Designing a nanobody against a bacterial acetamidase

The site on this bacterial acetamidase posed a problem of mixed chemistry: largely helical, it set greasy side chains beside charged ones and exposed loop backbone. A binder had to cover the nonpolar surface without stranding polar groups that would otherwise bond to water.

Target sequence: MQARSDAKGYFVHTALGPDLMTNAKNAVRGVIDWLVREKDLSREDAYVLCSLAVDLKISQIVDAPNWGVSAYLALSVFTK

Starting nanobody: EVQLVESGGGLVQAGGSLRLSCVASGIGSLSGVMAWYRQPPGNERDWVATILNEKTEYADSVKGRFTVSRDNAKNTLYLQMNSLEPEDTATYYCWDFVKKIWGQGTLVTVSS

Computed backbone of the complex, before any changes:
């Protein structure tokens, strides 16, 4: 499960599923994968960048059997 | 293009302090995301600290002893190293996440 940026100036990856902690980990993992693939970072560097810069939001929780967590990374971290 | 130049390394006794500098030269400036790495003699390069604007992260082995900072007016990244131990002996490198460039390194030797 994934989504590309829906917010201006952010890369966003969303994970859905029955366990909120798993969704949070998968949302961040999606940002890490994008950073490795599209920004040519090592996984270690991507992990550290996410710890500094990623905001997590619970995007679906009310009355749903699946919970949504979205990981947001501001694209401005890559302004040259 | 930009080049990164580290300085401030040297020989210091255990328990001492050093401040390393990394200056961006040429056309351009330090990126918003910068890091320090170190390579102990005969070992692989290890992550030390990363700074994103004012937010910082540190390797467990240096937390509380090292502080990364930057001075945008001087286009300089700093690493303040306190309470140095012999295991901190290494060549220290700065790394620019965006430009994908390393500095040349500066050697720190901590004696017993």
């Amino acid at each position: 499960m994934q989504a590309r940026s829906d917010a201006k100036g952010y890369f966003v990856h969303t994970a859905l599923g029955p366990d909120l902690m798993t969704n949070a980990k998968n949302a961040v993992r999606g940002v890490i994968d994008w950073l490795v693939r599209e920004k040519d970072l090592s996984r270690e560097d991507a992990y550290v960048l996410c710890s500094l810069a990623v905001d997590l939001k619970i995007s679906q929780i009310v009355d749903a059997p699946n919970w949504g967590v979205s990981a947001y990374l501001a694209l401005s971290v890559f302004t040259k | 293009e930009v080049q990164l130049v580290e300085s401030g390394g040297g020989l210091v006794q255990a328990g001492g302090s050093l401040r390393l500098s990394c200056v961006a030269s040429g056309i351009g400036s330090l990126s918003g995301v910068m890091a320090w790495y170190r390579q102990p003699p005969g070992n692989e390069r290890d992550w030390v600290a990363t700074i994103l604007n004012e937010k910082t992260e540190y390797a467990d082995s240096v937390k509380g002893r090292f502080t990364v900072s930057r001075d945008n007016a001087k286009n300089t990244l700093y690493l303040q190293m306190n309470s140095l131990e012999p295991e901190d002996t290494a060549t220290y490198y700065c790394w620019d996440f965006v430009k994908k460039i390393w500095g040349q390194g500066t050697l720190v030797t901590v004696s017993s």

All structures and changes in binding described here were computed, and none was checked by measurement. Numbering runs sequentially along each chain rather than by an antibody scheme.

In the starting model, binder Y37 and W95 hydrogen-bonded to target D45. Framework W47 and CDR2 covered target V48, L52, A53 and V77, while V33 in CDR1 met target L49. CDR3 reached target L41, F78 and the backbone of K39 and D40. Every swap below was made in the binder and judged against the baseline, the best design up to that point.

1. E57K/V98L was a likely setback. E57 had rested on target L52 and V98 on target F78, but the variant had no reliable pose. With a charge reversal and a larger side chain arriving together, neither could be blamed, and the starting design remained the baseline.

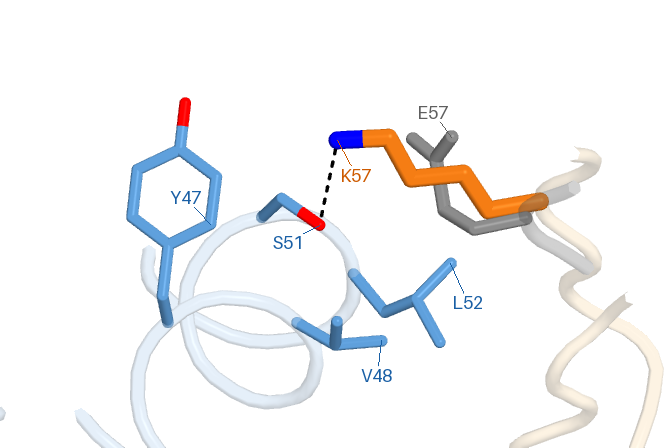
E57K beside target Y47, V48, S51 and L52, with the old side chain gray, the new one orange and target residues blue. Here and below, any dashes link polar atoms that lie close in one sampled model; the discussion ignores those that don't recur across predictions.

2. For L52I/E57M, the computed verdict was strongly detrimental, and the pair was dropped. Binder L52 had nestled against target L52, A53 and V77, with E57 alongside. Both replacements were nonpolar, yet no dependable pose emerged, suggesting that greasiness alone was insufficient.

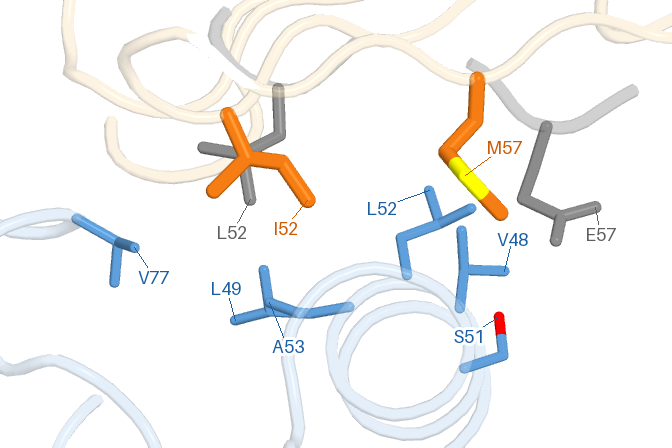
L52I/E57M near target V48, L52, A53 and V77.

3. Adding T56L/K100L was predicted to make binding much weaker, so the baseline stood. T56 had only grazed target L52, whereas K100 had hydrogen-bonded to the backbone of target K39 and D40. A leucine side chain cannot donate such bonds, a possible cost, though the new pose was too uncertain to tell.

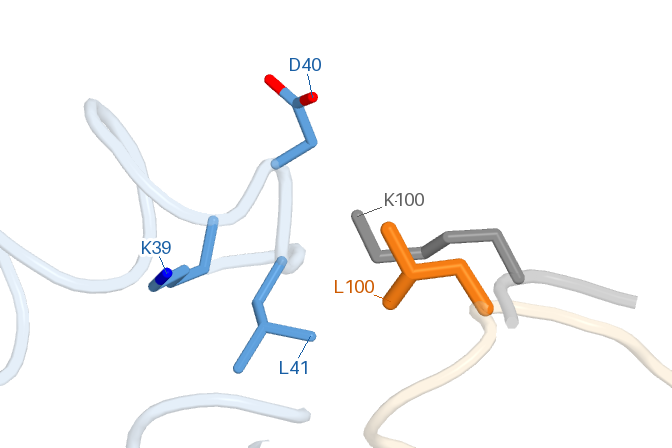
K100L beside target K39, D40 and L41.

4. With L52M/T56V, the binder was expected to grip far more loosely, and both were discarded. Flexible methionine replaced the leucine on the target's nonpolar patch, and valine removed a hydroxyl at its edge. Modelling could not place the variant with confidence.

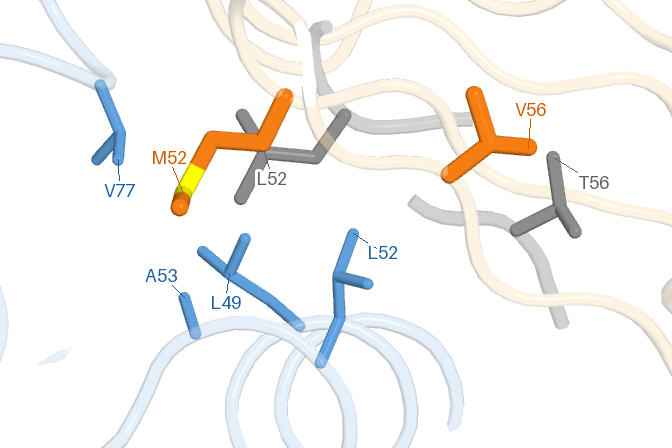
L52M/T56V near target L49, L52, A53 and V77.

5. L52M/K100W was likely a large setback and was rejected. Besides altering the contact with target L52, A53 and V77 again, it put a bulky ring where lysine had reached the target's loop backbone. No trustworthy pose separated the two effects.

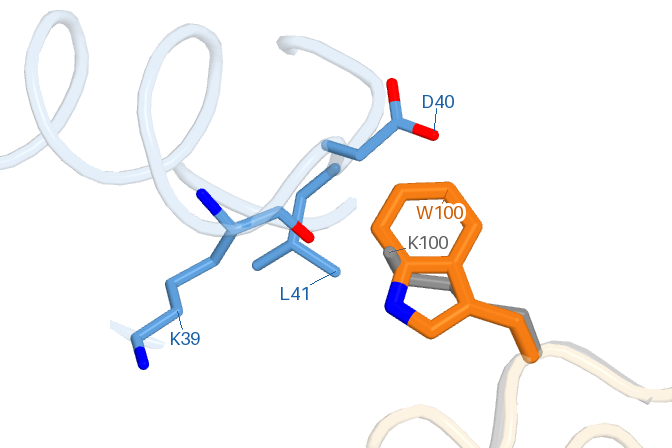
K100W, overlaid on the earlier pose, near target K39, D40 and L41.

6. The prediction for V33F/K55Y was sharply unfavorable, leaving the baseline unchanged. V33 had lain against target L49, and K55 against target L52. Two aromatic rings may have crowded the helix face, but the uncertain pose could not confirm this.

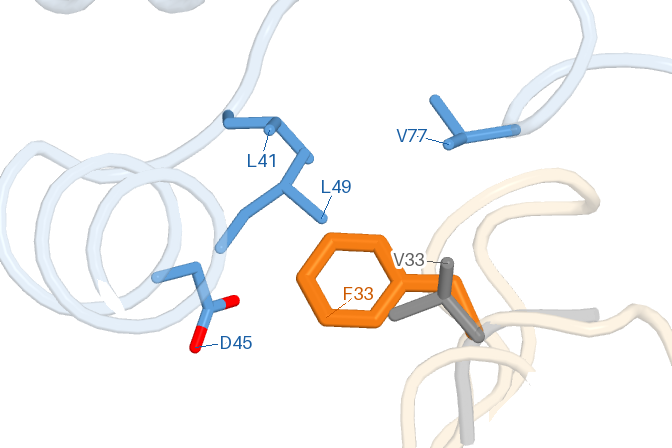
V33F, overlaid on the earlier pose, near target L41, D45, L49 and V77.

7. Introducing L52T/F97Q was expected to weaken binding greatly, and neither was kept. Polar groups replaced the leucine on target L52, A53 and V77 and the ring on target L41 and D45. Lost nonpolar cover plausibly explained why no clear pose formed.

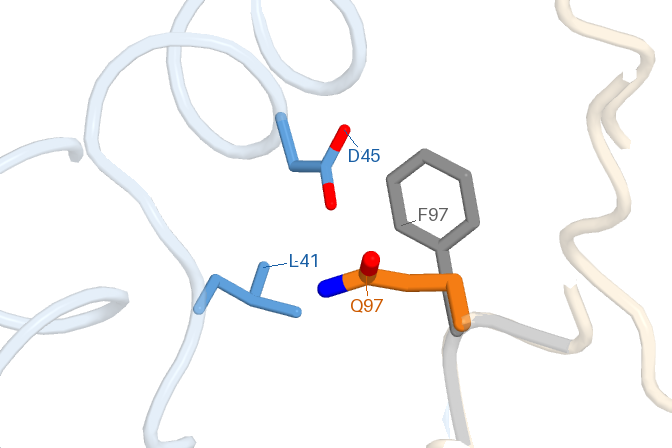
F97Q, overlaid on the earlier pose, beside target L41 and D45.

8. Once K55G/W95R was made, the modelled grip was far looser, so it was set aside. Glycine removed the side chain lying on target L52. Arginine could in principle have paired with target D45, tryptophan's former partner, but no convincing pose supported that.

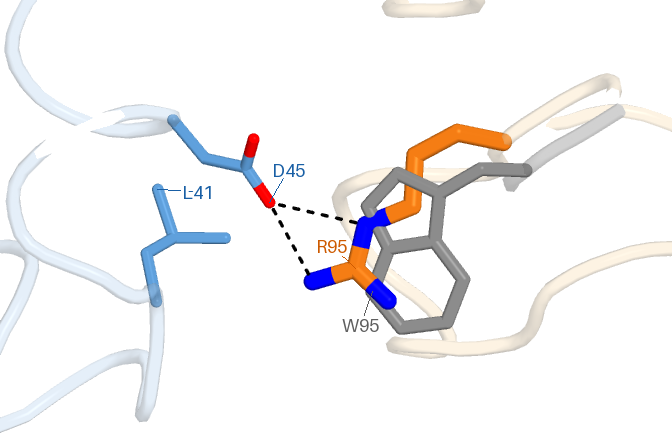
W95R beside target L41 and D45.

9. L52F/F97K was a probable large loss and went no further. It enlarged the residue facing target L52, A53 and V77 and put a charge where phenylalanine had covered target L41 and D45. The nearby acid evidently did not rescue the pair, whose placement was unresolved.

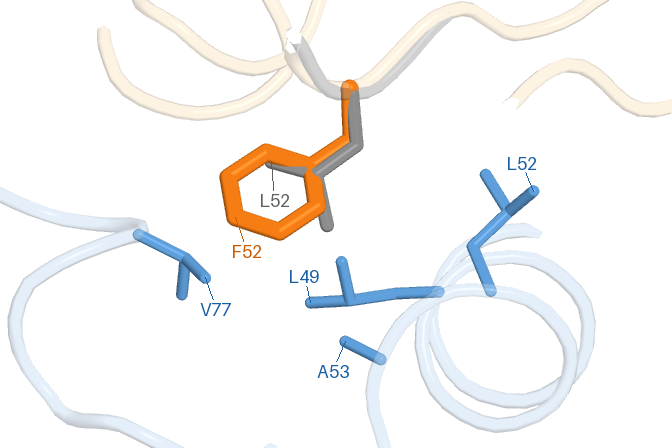
L52F, overlaid on the earlier pose, near target L49, L52, A53 and V77.

10. T56M/W95H was computed to be detrimental, and the baseline held. T56 had hardly touched the target, while W95 had bonded to target D45. Histidine can also donate a hydrogen bond, but its smaller ring may not have reached; the pose was unreliable.

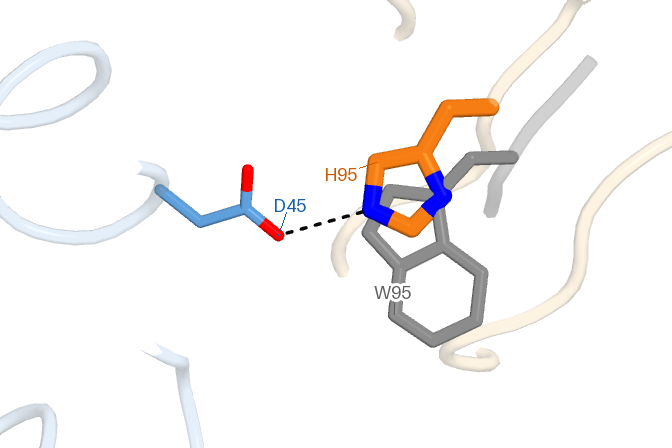
W95H beside target D45.

11. Adding E57S/F97S was predicted to weaken binding severely, and it was abandoned. Small serines replaced side chains that had covered target L52, L41 and D45. The loss of contact surface may explain why the binder had no settled placement.

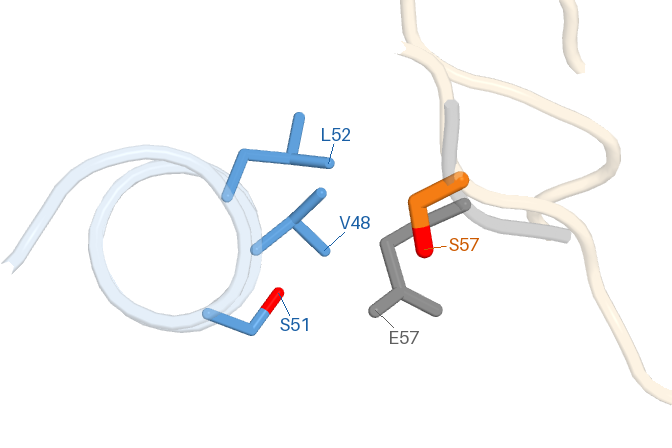
E57S near target V48, S51 and L52.

12. With N53F/E57K, the binder was expected to grip more tightly, and this became the baseline. N53 had made no lasting contact, whereas F53 brushed target S76. K57 lay across target V48, S51 and L52, where glutamate had met only L52, probably using its long hydrocarbon stem. E57K had also appeared in the losing first variant, so the accompanying swap mattered.

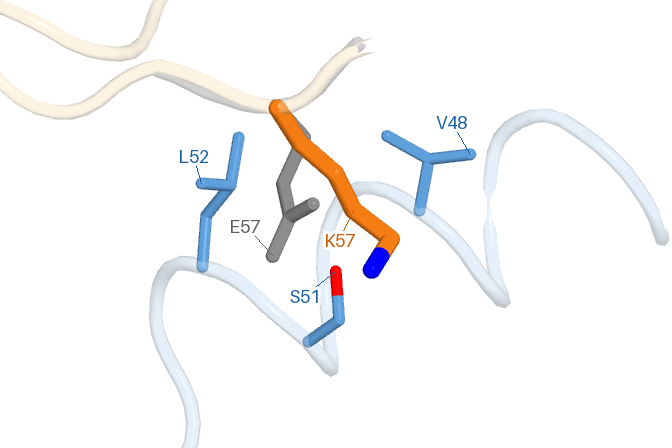
E57K against target V48, S51 and L52.

13. V33D/K57Y was likely a major setback and was not retained. Aspartate put a charge where valine had skimmed nonpolar target L49 and V77, and a rigid ring replaced the lysine on target V48, S51 and L52. Either could have cost the variant its well-defined pose.

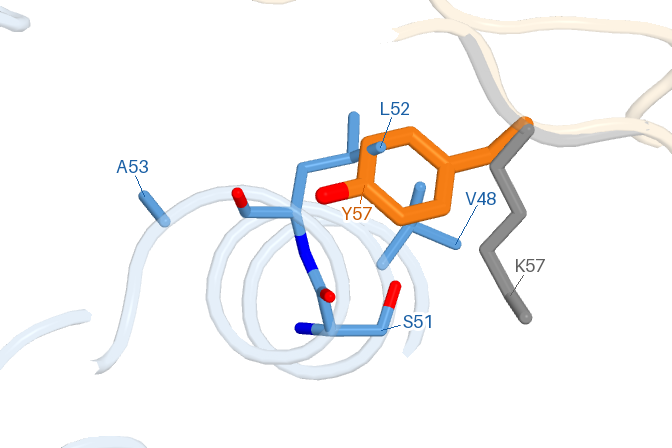
K57Y, overlaid on the earlier pose, near target V48, S51, L52 and A53.

14. For T56A/F97L, the computed verdict was strongly beneficial, making it the new baseline. A56 grazed target L52 just as threonine had. L97 kept contact with target D45 but lost the one with L41. Leucine may have fitted more comfortably, but the contacts did not explain the gain or show which swap produced it.

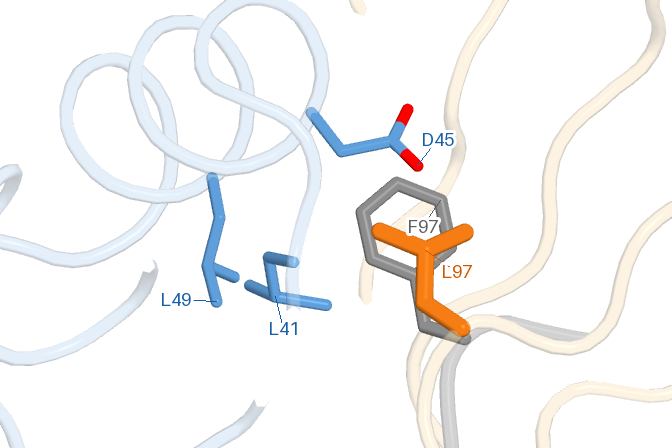
F97L near target L41, D45 and L49.

15. Adding L30I/L52F was predicted to make binding weaker, so it was dropped. I30 lost leucine's faint contact with target K80, while F52 met the same target L52, A53 and V77 as before. Touching the same partners evidently did not guarantee an equal result.

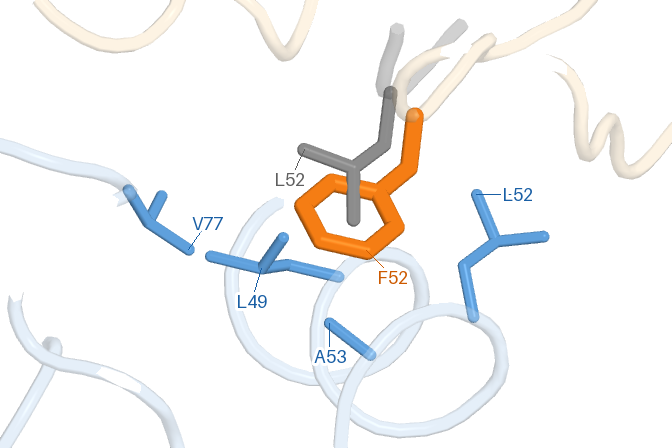
L52F against target L49, L52, A53 and V77.

16. Once L30D/L97I was made, the expected grip was much looser, and the baseline stayed. D30 only skimmed target K80, as leucine had, despite its opposite charge. I97 touched target L41 as well as D45. These contacts left the loss unexplained, though isoleucine's branching near the backbone might have strained CDR3.

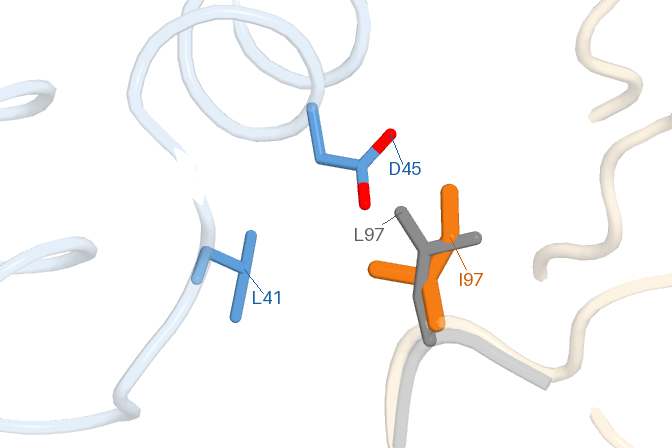
L97I beside target L41 and D45.

17. T50L/W95K was likely a heavy loss and was rejected. Leucine added bulk where threonine had fitted against target V48 and L52, and no credible pose remained. Lysine was the third replacement for W95 in a losing pair, hinting that target D45 preferred tryptophan's rigidly held donor to a positive charge.

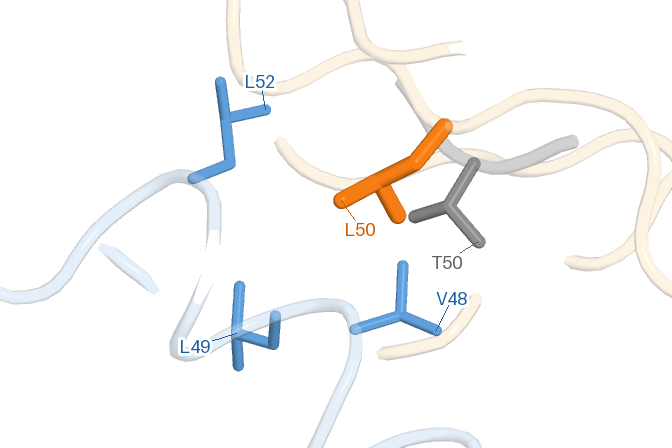
T50L near target V48, L49 and L52.

18. G32A/K99R was computed to be beneficial and became the baseline. G32 had lacked steady contact, but A32 packed against target V77 and T79 and formed a backbone-to-backbone hydrogen bond with T79. Its methyl may have steadied CDR1. R99 also rested on target K80, which lysine had barely reached, so either swap could have contributed.

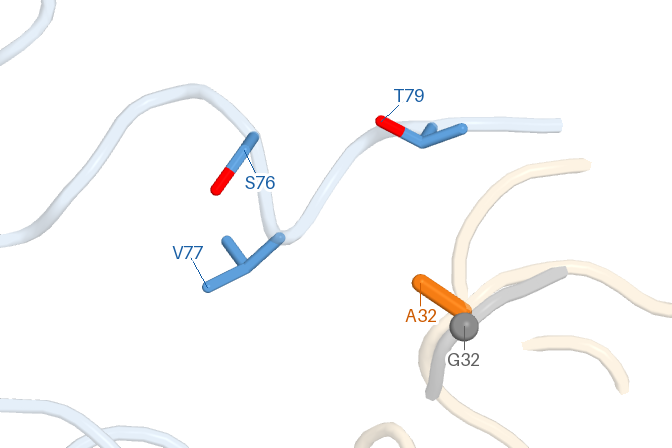
G32A beside target S76, V77 and T79.

19. Adding K57V/V98S was predicted to make binding far weaker, and it was discarded. Valine lacked the length that had spanned target V48, S51 and L52, and serine gave up a nonpolar contact with target F78 and K80. Both losses were plausible causes, but the pose was too doubtful to choose.

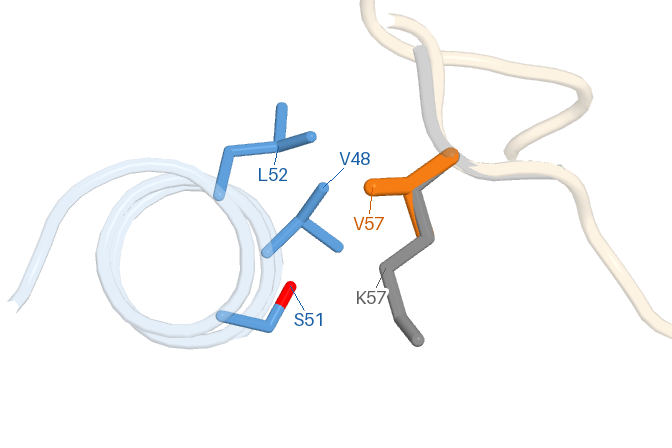
K57V, overlaid on the earlier pose, near target V48, S51 and L52.

The best design was variant 18, carrying G32A/N53F/T56A/E57K/F97L/K99R. It had a confidently modelled interface and was predicted to bind far better than the start.

Final nanobody: EVQLVESGGGLVQAGGSLRLSCVASGIGSLSAVMAWYRQPPGNERDWVATILFEKAKYADSVKGRFTVSRDNAKNTLYLQMNSLEPEDTATYYCWDLVRKIWGQGTLVTVSS

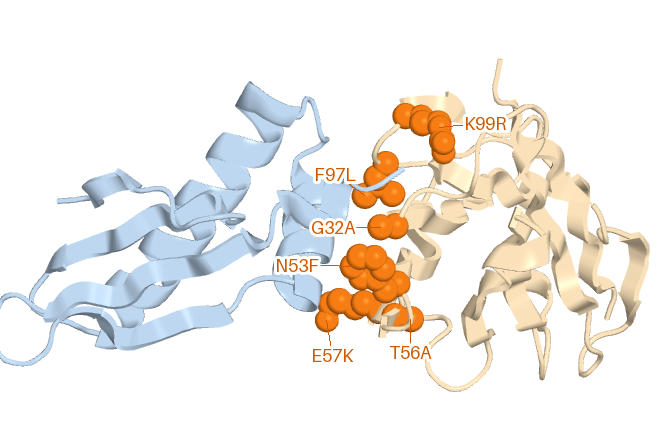
The final complex, with the target pale blue, the binder pale orange and side chains that differ from the start as orange spheres.

The predictions favored a binder that covered the target's nonpolar surface closely. Binder W47 and compact T50 lay on target V48, leucine at 52 on target L52, A53 and V77, and the long lysines at 55 and 57 on target L52. Leucine at 97 met target L41 and D45 in the final model, and valine at 98 met target F78 and K80.

Polar contacts called for well-placed donors: binder Y37 and W95 for target D45, and K100 and K55 for the backbone of target K39 and L52, respectively. At the rim, the models favored small A32 against target V77 and T79, aromatic F53 on target S76, and R99 on target K80.

The predictions argued against replacing binder L52, W95 or K100, putting polar residues at 97, or adding bulk or charge at 33. Because every swap came with a partner, these were patterns across variants rather than proven single-residue effects.